The target is a bacterial HTH lysR-type domain-containing protein.

Target sequence: MDIPFTLRQIQYFQAAASAGSIAAAAKHMNITPTALALALDELEKQLGLTLILRRKGRGVVLTSDGQRILEKSEDLIGSS

Starting antibody Fv: VH: EVQLQQSGAELVKPGASVKLSCTASGFTFTISNIHWVKQRPEQGLEWIGRISPSRGSTKYDPKFQGKATITADTSSNSAYLQLSSLTSEDTAVYYCSRRNYYDGEDYWGQGTLVTVSA VL: DIQMTQSPSSLSASLGGKVTITCKASQDVSIFLAWYQHKPGKGPRLLIHYVTRLAPGIPSRFSGSGSGRDYSFSISNLEPEDIATYYCLQSFDLNTFGGGTKLEIK

Co-folded model of the target and the binder:
Amino acid sequence: MDIPFTLRQIQYFQAAASAGSIAAAAKHMNITPTALALALDELEKQLGLTLILRRKGRGVVLTSDGQRILEKSEDLIGSS
Amino acid sequence: EVQLQQSGAELVKPGASVKLSCTASGFTFTISNIHWVKQRPEQGLEWIGRISPSRGSTKYDPKFQGKATITADTSSNSAYLQLSSLTSEDTAVYYCSRRNYYDGEDYWGQGTLVTVSA
Amino acid sequence: DIQMTQSPSSLSASLGGKVTITCKASQDVSIFLAWYQHKPGKGPRLLIHYVTRLAPGIPSRFSGSGSGRDYSFSISNLEPEDIATYYCLQSFDLNTFGGGTKLEIK
């Protein structure tokens, strides 16, 4: 694989950012919340970035790097 | 297969404007970003900006705000770079490129020489 | 915006030798770092993307490494066709080329 992450991981990240929560994104993507959370952890590891912060009662909050990757994700998904 | 054909060389006077074209074939124009890059003699490469043809959205290096305008025409599979208020600093070769960030495929036009001379 | 400081600006080396070029970013650029070759009269050629990944058709004597703000590019077993100018490019936030390194082979 010539790239360090998968399109699926990017799609899960987009879903989490859009839905504002892991649980809602997982429901939309038809996977478990645990599976989605693990995919996001792997994406962050591959990028060496923290993209989201999770706080009790607040759902998903994007970091500044998270916002940058979200904006860049349009280019990444559109070229596949 | 993938081809980016750029318009021919331009000789223009200071203060004028010029519009360069980049016509794509061999890929789906609407799902790719088109970038423009400046290369002056004895200077390095400079990224000017890019356009997403499907959305019409653009991004520019701040250095080229007000100098460069990037547009696209999906019906002709073409992207354009307009340079305004030309000076001798705008004398350069201008490249368009199709960048695929996902698979590392990277295609460049042949370049267009713009010469600004009084 | 992100600035890329590339060094050296020029270097000279012998056939069969090895050279190393560095780029330092003004901030973390993650994996979004590429290396390009540019020869007079031709468009730039992608050599490496995502810091370490060879572009299609690029020989393994080209290599890249680094993370965060500090990146390196090396050419081993230098050949005459390697005479060119080399650039790093960050694409994490907009796009910024380094200042370039002119390589001469004696």

All structures and outcomes here come from computation, and none has been measured.

## Step 1: H:R50Y

The CDR-H2 replacement H:R50Y is computed to be unfavorable. (H: and L: mark the heavy and light chains, each numbered sequentially; target residues have no prefix.) The arginine only grazes D75, and the tyrosine only grazes E71. The pose shifts, adding heavy-chain hydrogen bonds to E71, E74 and D75 but losing the packing of H:R55 on E74 and L:S30 on L49. The starting design remains the template, the best design so far.

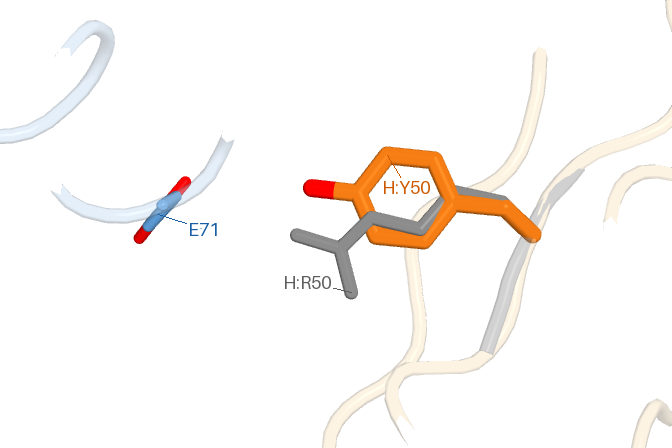
H:R50Y near E71, with the old binder laid onto the new pose; the old side chain is gray, the new one orange and the target blue. Dashes in these pictures mark polar contacts in a single prediction; the text counts only contacts that most of the models share.

## Step 2: L:R53Y

In CDR-L2, L:R53Y is expected to leave affinity about unchanged. The arginine rests against D2, while the tyrosine also covers I3 and P4. L:D93 meanwhile stops packing against R68, which may offset the broader contact. The template keeps its arginine.

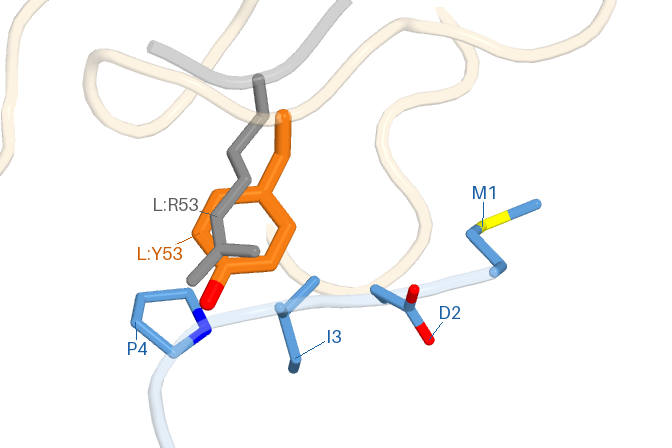
L:R53Y beside M1, D2, I3 and P4.

## Step 3: L:D93T

L:D93T, in CDR-L3, is expected to enhance affinity. The aspartate packs against R68 and forms a salt bridge with it; threonine makes a hydrogen bond instead, and L:F32 gains contact with L76. A neutral polar partner apparently serves R68 well enough. The replacement enters the template.

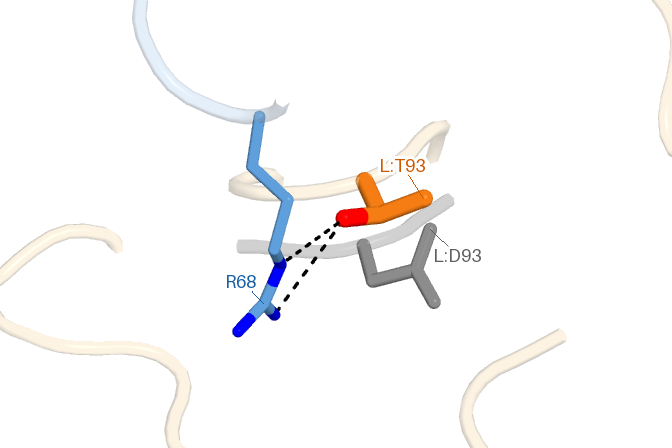
L:D93T next to R68.

## Step 4: L:F32Q

The CDR-L1 replacement L:F32Q is computed to be strongly unfavorable and is dropped. The phenylalanine lies among F5, L47, I69, K72 and L76, whereas the variant has no reliable pose. A flexible polar amide is probably a poor substitute for a ring on this largely hydrophobic patch.

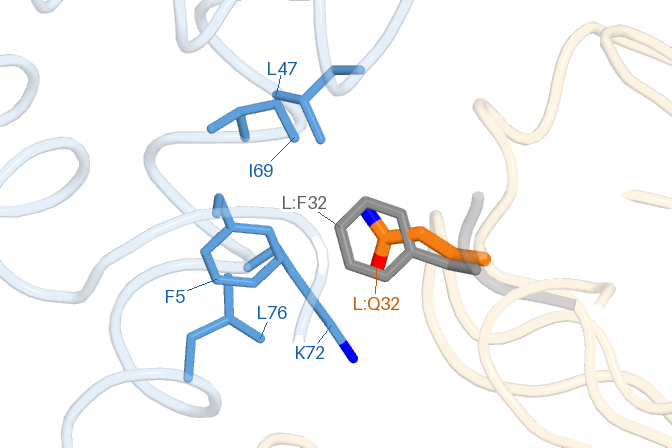
L:F32Q laid onto the template's pose, with F5, L47, I69, K72 and L76.

## Step 5: L:Y50R

L:Y50R, in CDR-L2, is expected to reduce affinity sharply. Tyrosine lies across I3, P4 and F5; arginine still reaches I3 and P4 but loses F5. Giving up an aromatic contact and placing a charge against nonpolar residues are both plausible costs. The tyrosine stays.

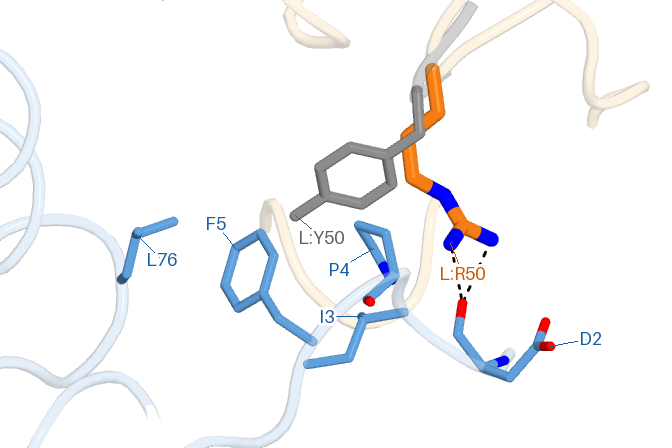
L:Y50R with D2, I3, P4, F5 and L76.

## Step 6: L:F92E

In CDR-L3, L:F92E is computed to be highly unfavorable, so the template stands. The ring contacts L49, R68 and I69, and with glutamate the complex cannot be modelled confidently. An acid could in principle pair with R68, but covering the neighboring leucine and isoleucine seems to matter more.

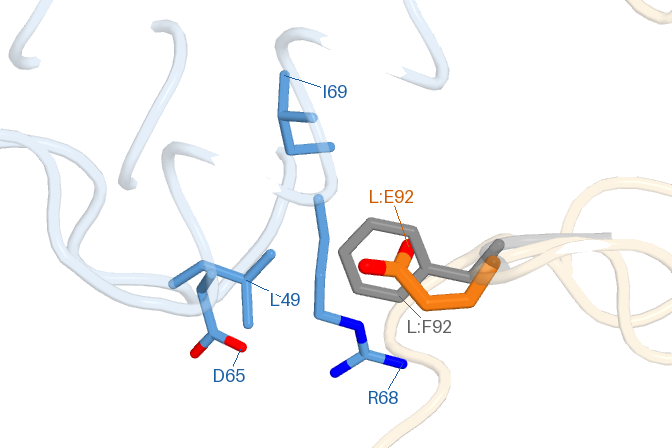
L:F92E laid onto the template's pose, with L49, D65, R68 and I69.

## Step 7: H:R50N + L:T93V

Together, H:R50N + L:T93V are expected to reduce affinity, and neither is kept. In the current template H:R50 forms salt bridges with E74 and D75, while the shorter, neutral asparagine scarcely reaches D75. Valine touches R68 but lacks the hydroxyl for threonine's hydrogen bond. Elsewhere, some packing on M1, D75 and L76 disappears, although L:R53 gains P4. Lost polar interactions at either position could be responsible.

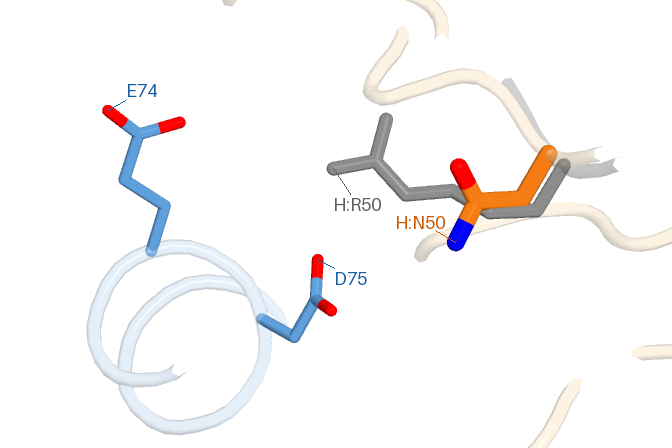
H:R50N near E74 and D75.

## Step 8: L:F32L + L:L54M

The pair L:F32L + L:L54M is computed to be very unfavorable and is discarded. No dependable pose emerges. In the template, L:L54 of CDR-L2 only brushes M1, whereas L:F32 fills the patch around L47 and I69. Losing the ring is the likelier cause, in line with step 4, though the methionine may contribute.

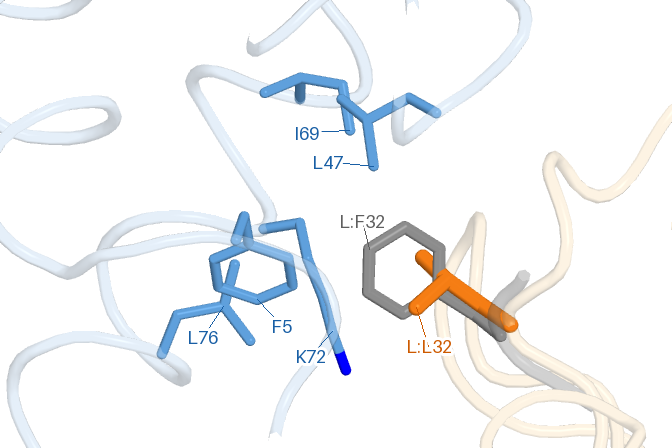
L:F32L laid onto the template's pose, with F5, L47, I69, K72 and L76.

## Step 9: H:K59R + L:S91R

H:K59R + L:S91R is expected to reduce affinity greatly. In the template, H:K59 of CDR-H2 hydrogen-bonds to the E71 backbone, and the backbone of L:S91 in CDR-L3 bonds to K72. The variant cannot be placed with confidence. A bulky cation beside K72 looks more disruptive than exchanging lysine for arginine, but the effects are not separated. Neither is retained.

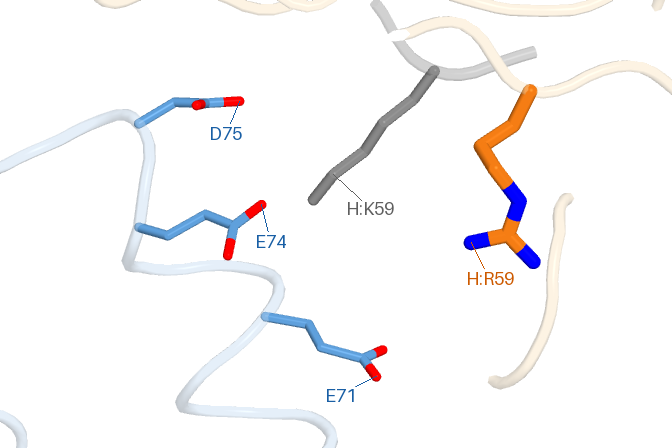
H:K59R with E71, E74 and D75.

## Step 10: L:S30G

L:S30G, in CDR-L1, is computed to be markedly unfavorable. Serine hydrogen-bonds to the L47 backbone and sits against L49; glycine keeps only a faint contact with L47. New packing on P4 and D65 elsewhere does not compensate, and L:P56 loses M1. The hydroxyl probably anchors a loop that glycine would also loosen, and the template keeps it.

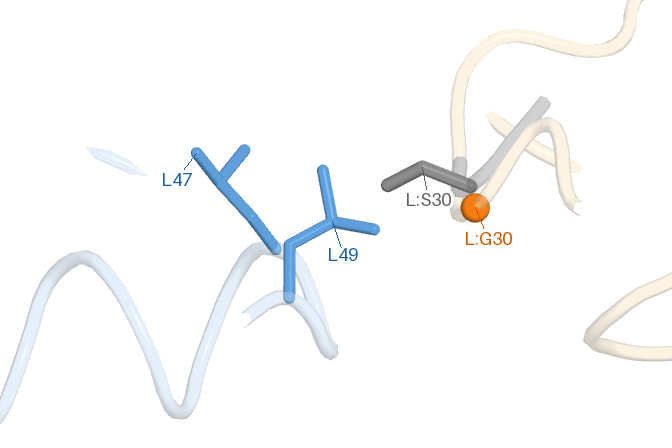
L:S30G beside L47 and L49.

## Step 11: H:I31N + L:R53Y

The combination H:I31N + L:R53Y is computed to be favorable and becomes the template. In CDR-H1, isoleucine and asparagine alike merely skim G78 and S79. The tyrosine gives up arginine's hydrogen bond to the D2 backbone but extends the packing from D2 to I3 and P4. That is the clearer structural change, yet L:R53Y alone is neutral on the earlier template of step 2, so neither replacement can take sole credit.

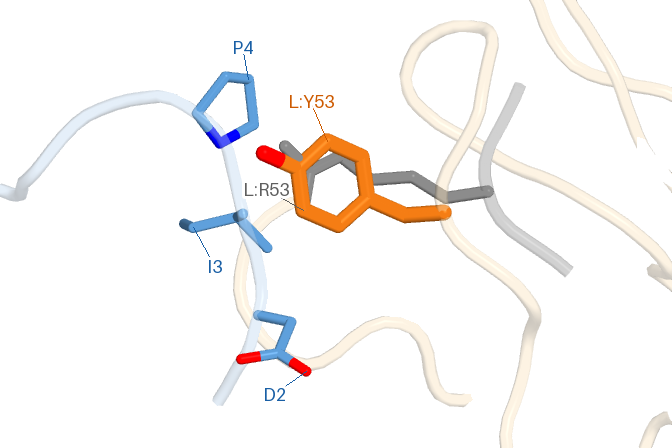
L:R53Y with D2, I3 and P4.

## Step 12: H:Y101Q

In CDR-H3, H:Y101Q is computed to be roughly neutral and is not adopted. Tyrosine's packing on D75 and L76 gives way to a glutamine hydrogen bond with K72, and H:Y102 picks up T6. The exchange appears even, suggesting that this ring is not essential.

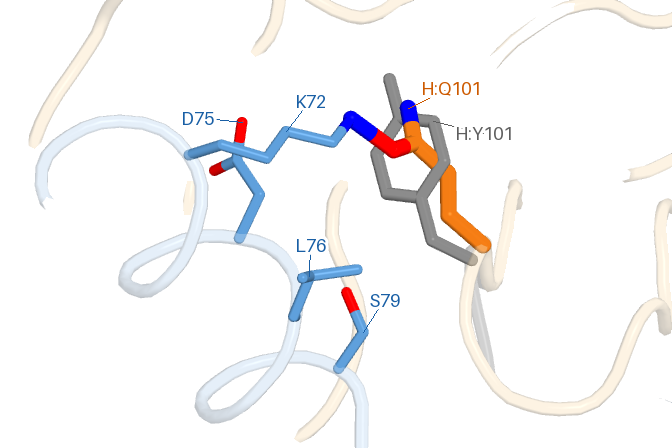
H:Y101Q with K72, D75, L76 and S79.

## Step 13: H:N100Y + L:S91P

H:N100Y + L:S91P is expected to reduce affinity severely, leaving the template as it is. H:N100 of CDR-H3 hardly meets S79, while L:S91 makes its backbone bond to K72; the variant yields no trustworthy pose. Proline may distort that backbone, or tyrosine may crowd CDR-H3. As in step 9, suspicion falls on the L:S91 replacement without a separate test.

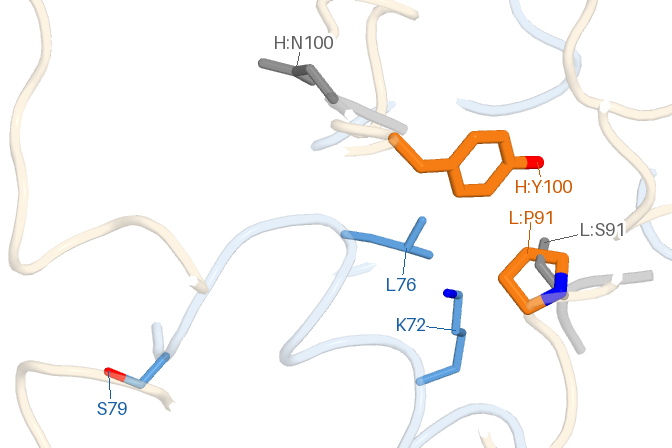
H:N100Y + L:S91P with K72, L76 and S79.

## Step 14: L:D28F + L:H49Y

Taken together, L:D28F + L:H49Y are computed to be unfavorable and are left out. Both old residues are peripheral, L:D28 of CDR-L1 near L49 and R68, and framework L:H49 near I3. The phenylalanine settles on G48 and L49, and the tyrosine hydrogen-bonds to the D2 backbone. L:F92 loses I69, which may matter, but the contacts do not clearly explain the result.

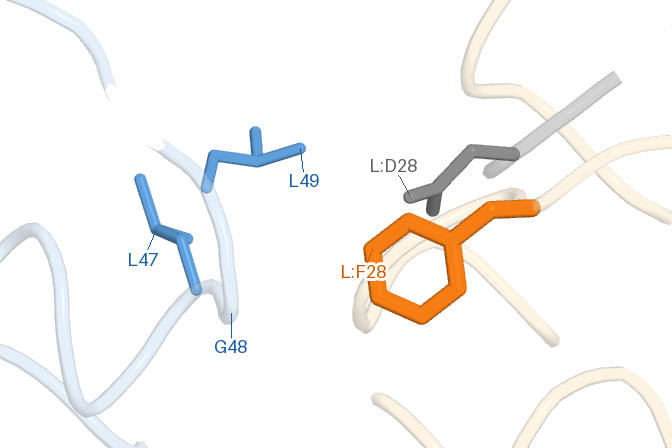
L:D28F beside L47, G48 and L49.

## Step 15: H:P53L

Affinity is expected to stay much the same with H:P53L. Neither proline nor leucine makes a lasting target contact from this CDR-H2 position, which probably explains the indifference. The template keeps proline.

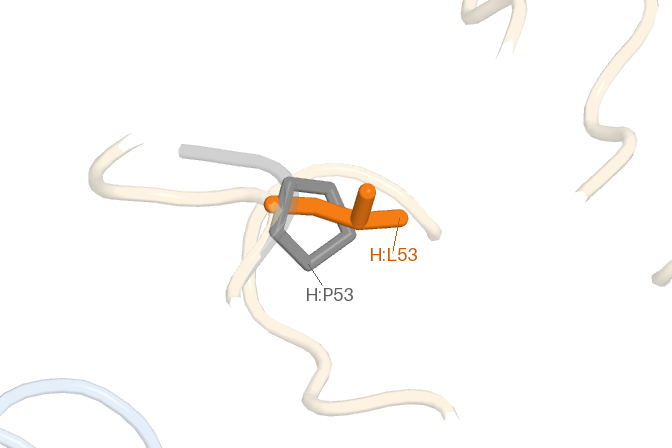
H:P53L, with no target residue close enough to be drawn.

## Step 16: H:G104I

H:G104I, in CDR-H3, is expected to enhance affinity and joins the template. Glycine has no persistent contact, whereas isoleucine lies against M1. H:R55 and H:K59 gain hydrogen bonds to the backbones of I77 and E71, respectively, and H:D103 packs against K72. In return, H:N33 loses its bond to D75 and H:Y101 its contact with L76. The benefit may reflect both the new hydrophobic contact and a resettling of the heavy-chain loops.

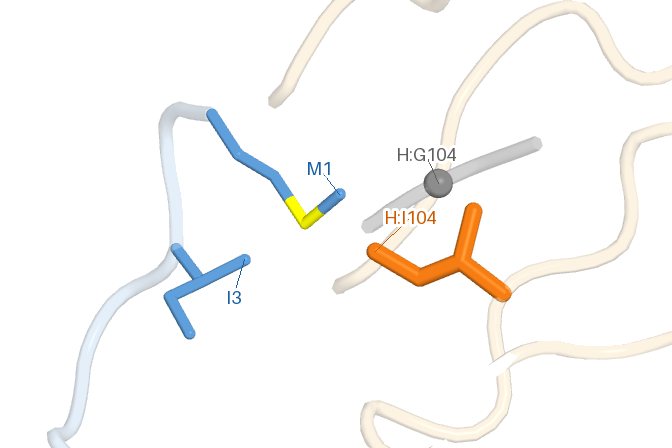
H:G104I near M1 and I3.

## What the target wants

The best design carries H:I31N + H:G104I + L:R53Y + L:D93T. It is computed to be far more favorable than the start, and its interface is modelled with confidence.

Final sequence: VH: EVQLQQSGAELVKPGASVKLSCTASGFTFTNSNIHWVKQRPEQGLEWIGRISPSRGSTKYDPKFQGKATITADTSSNSAYLQLSSLTSEDTAVYYCSRRNYYDIEDYWGQGTLVTVSA VL: DIQMTQSPSSLSASLGGKVTITCKASQDVSIFLAWYQHKPGKGPRLLIHYVTYLAPGIPSRFSGSGSGRDYSFSISNLEPEDIATYYCLQSFTLNTFGGGTKLEIK

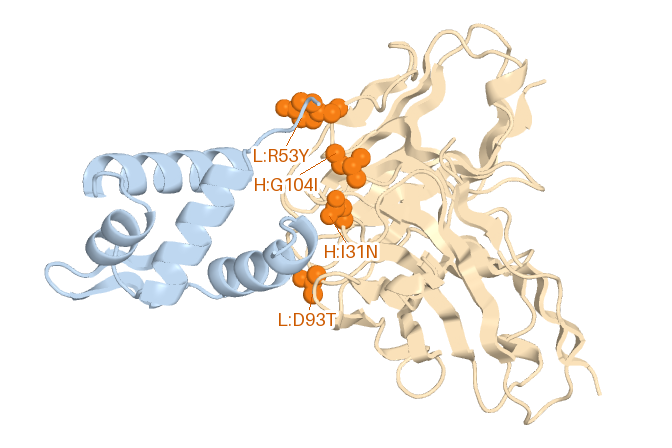
The final complex, with the target pale blue, the binder pale orange and the side chains that differ from the start as orange spheres.

The predictions favor light-chain aromatics on the target's hydrophobic surface: L:F32 against L47, I69 and K72, L:Y50 across I3, P4 and F5, and L:F92 against L49, R68 and I69. Around them they favor small hydrogen-bonding residues, with L:S30 at the L47 backbone, L:T93 at R68 and, less certainly, L:S91, whose backbone meets K72.

On the heavy chain, the preferred model sets the basic H:R50, H:R55 and H:K59 against the acidic helix face of E71, E74 and D75. Hydrophobic side chains cover the target's N-terminus, where H:I104 joins H:Y102 and L:Y53. There is some latitude at H:Y101, which accepts glutamine, and H:P53, which accepts leucine.

The predictions argue against polar or charged substitutes for the core light-chain rings and against glycine at L:S30. They also caution against removing the charge of H:R50 or putting arginine or proline at L:S91. Extra contacts at the rim do not by themselves ensure higher predicted affinity.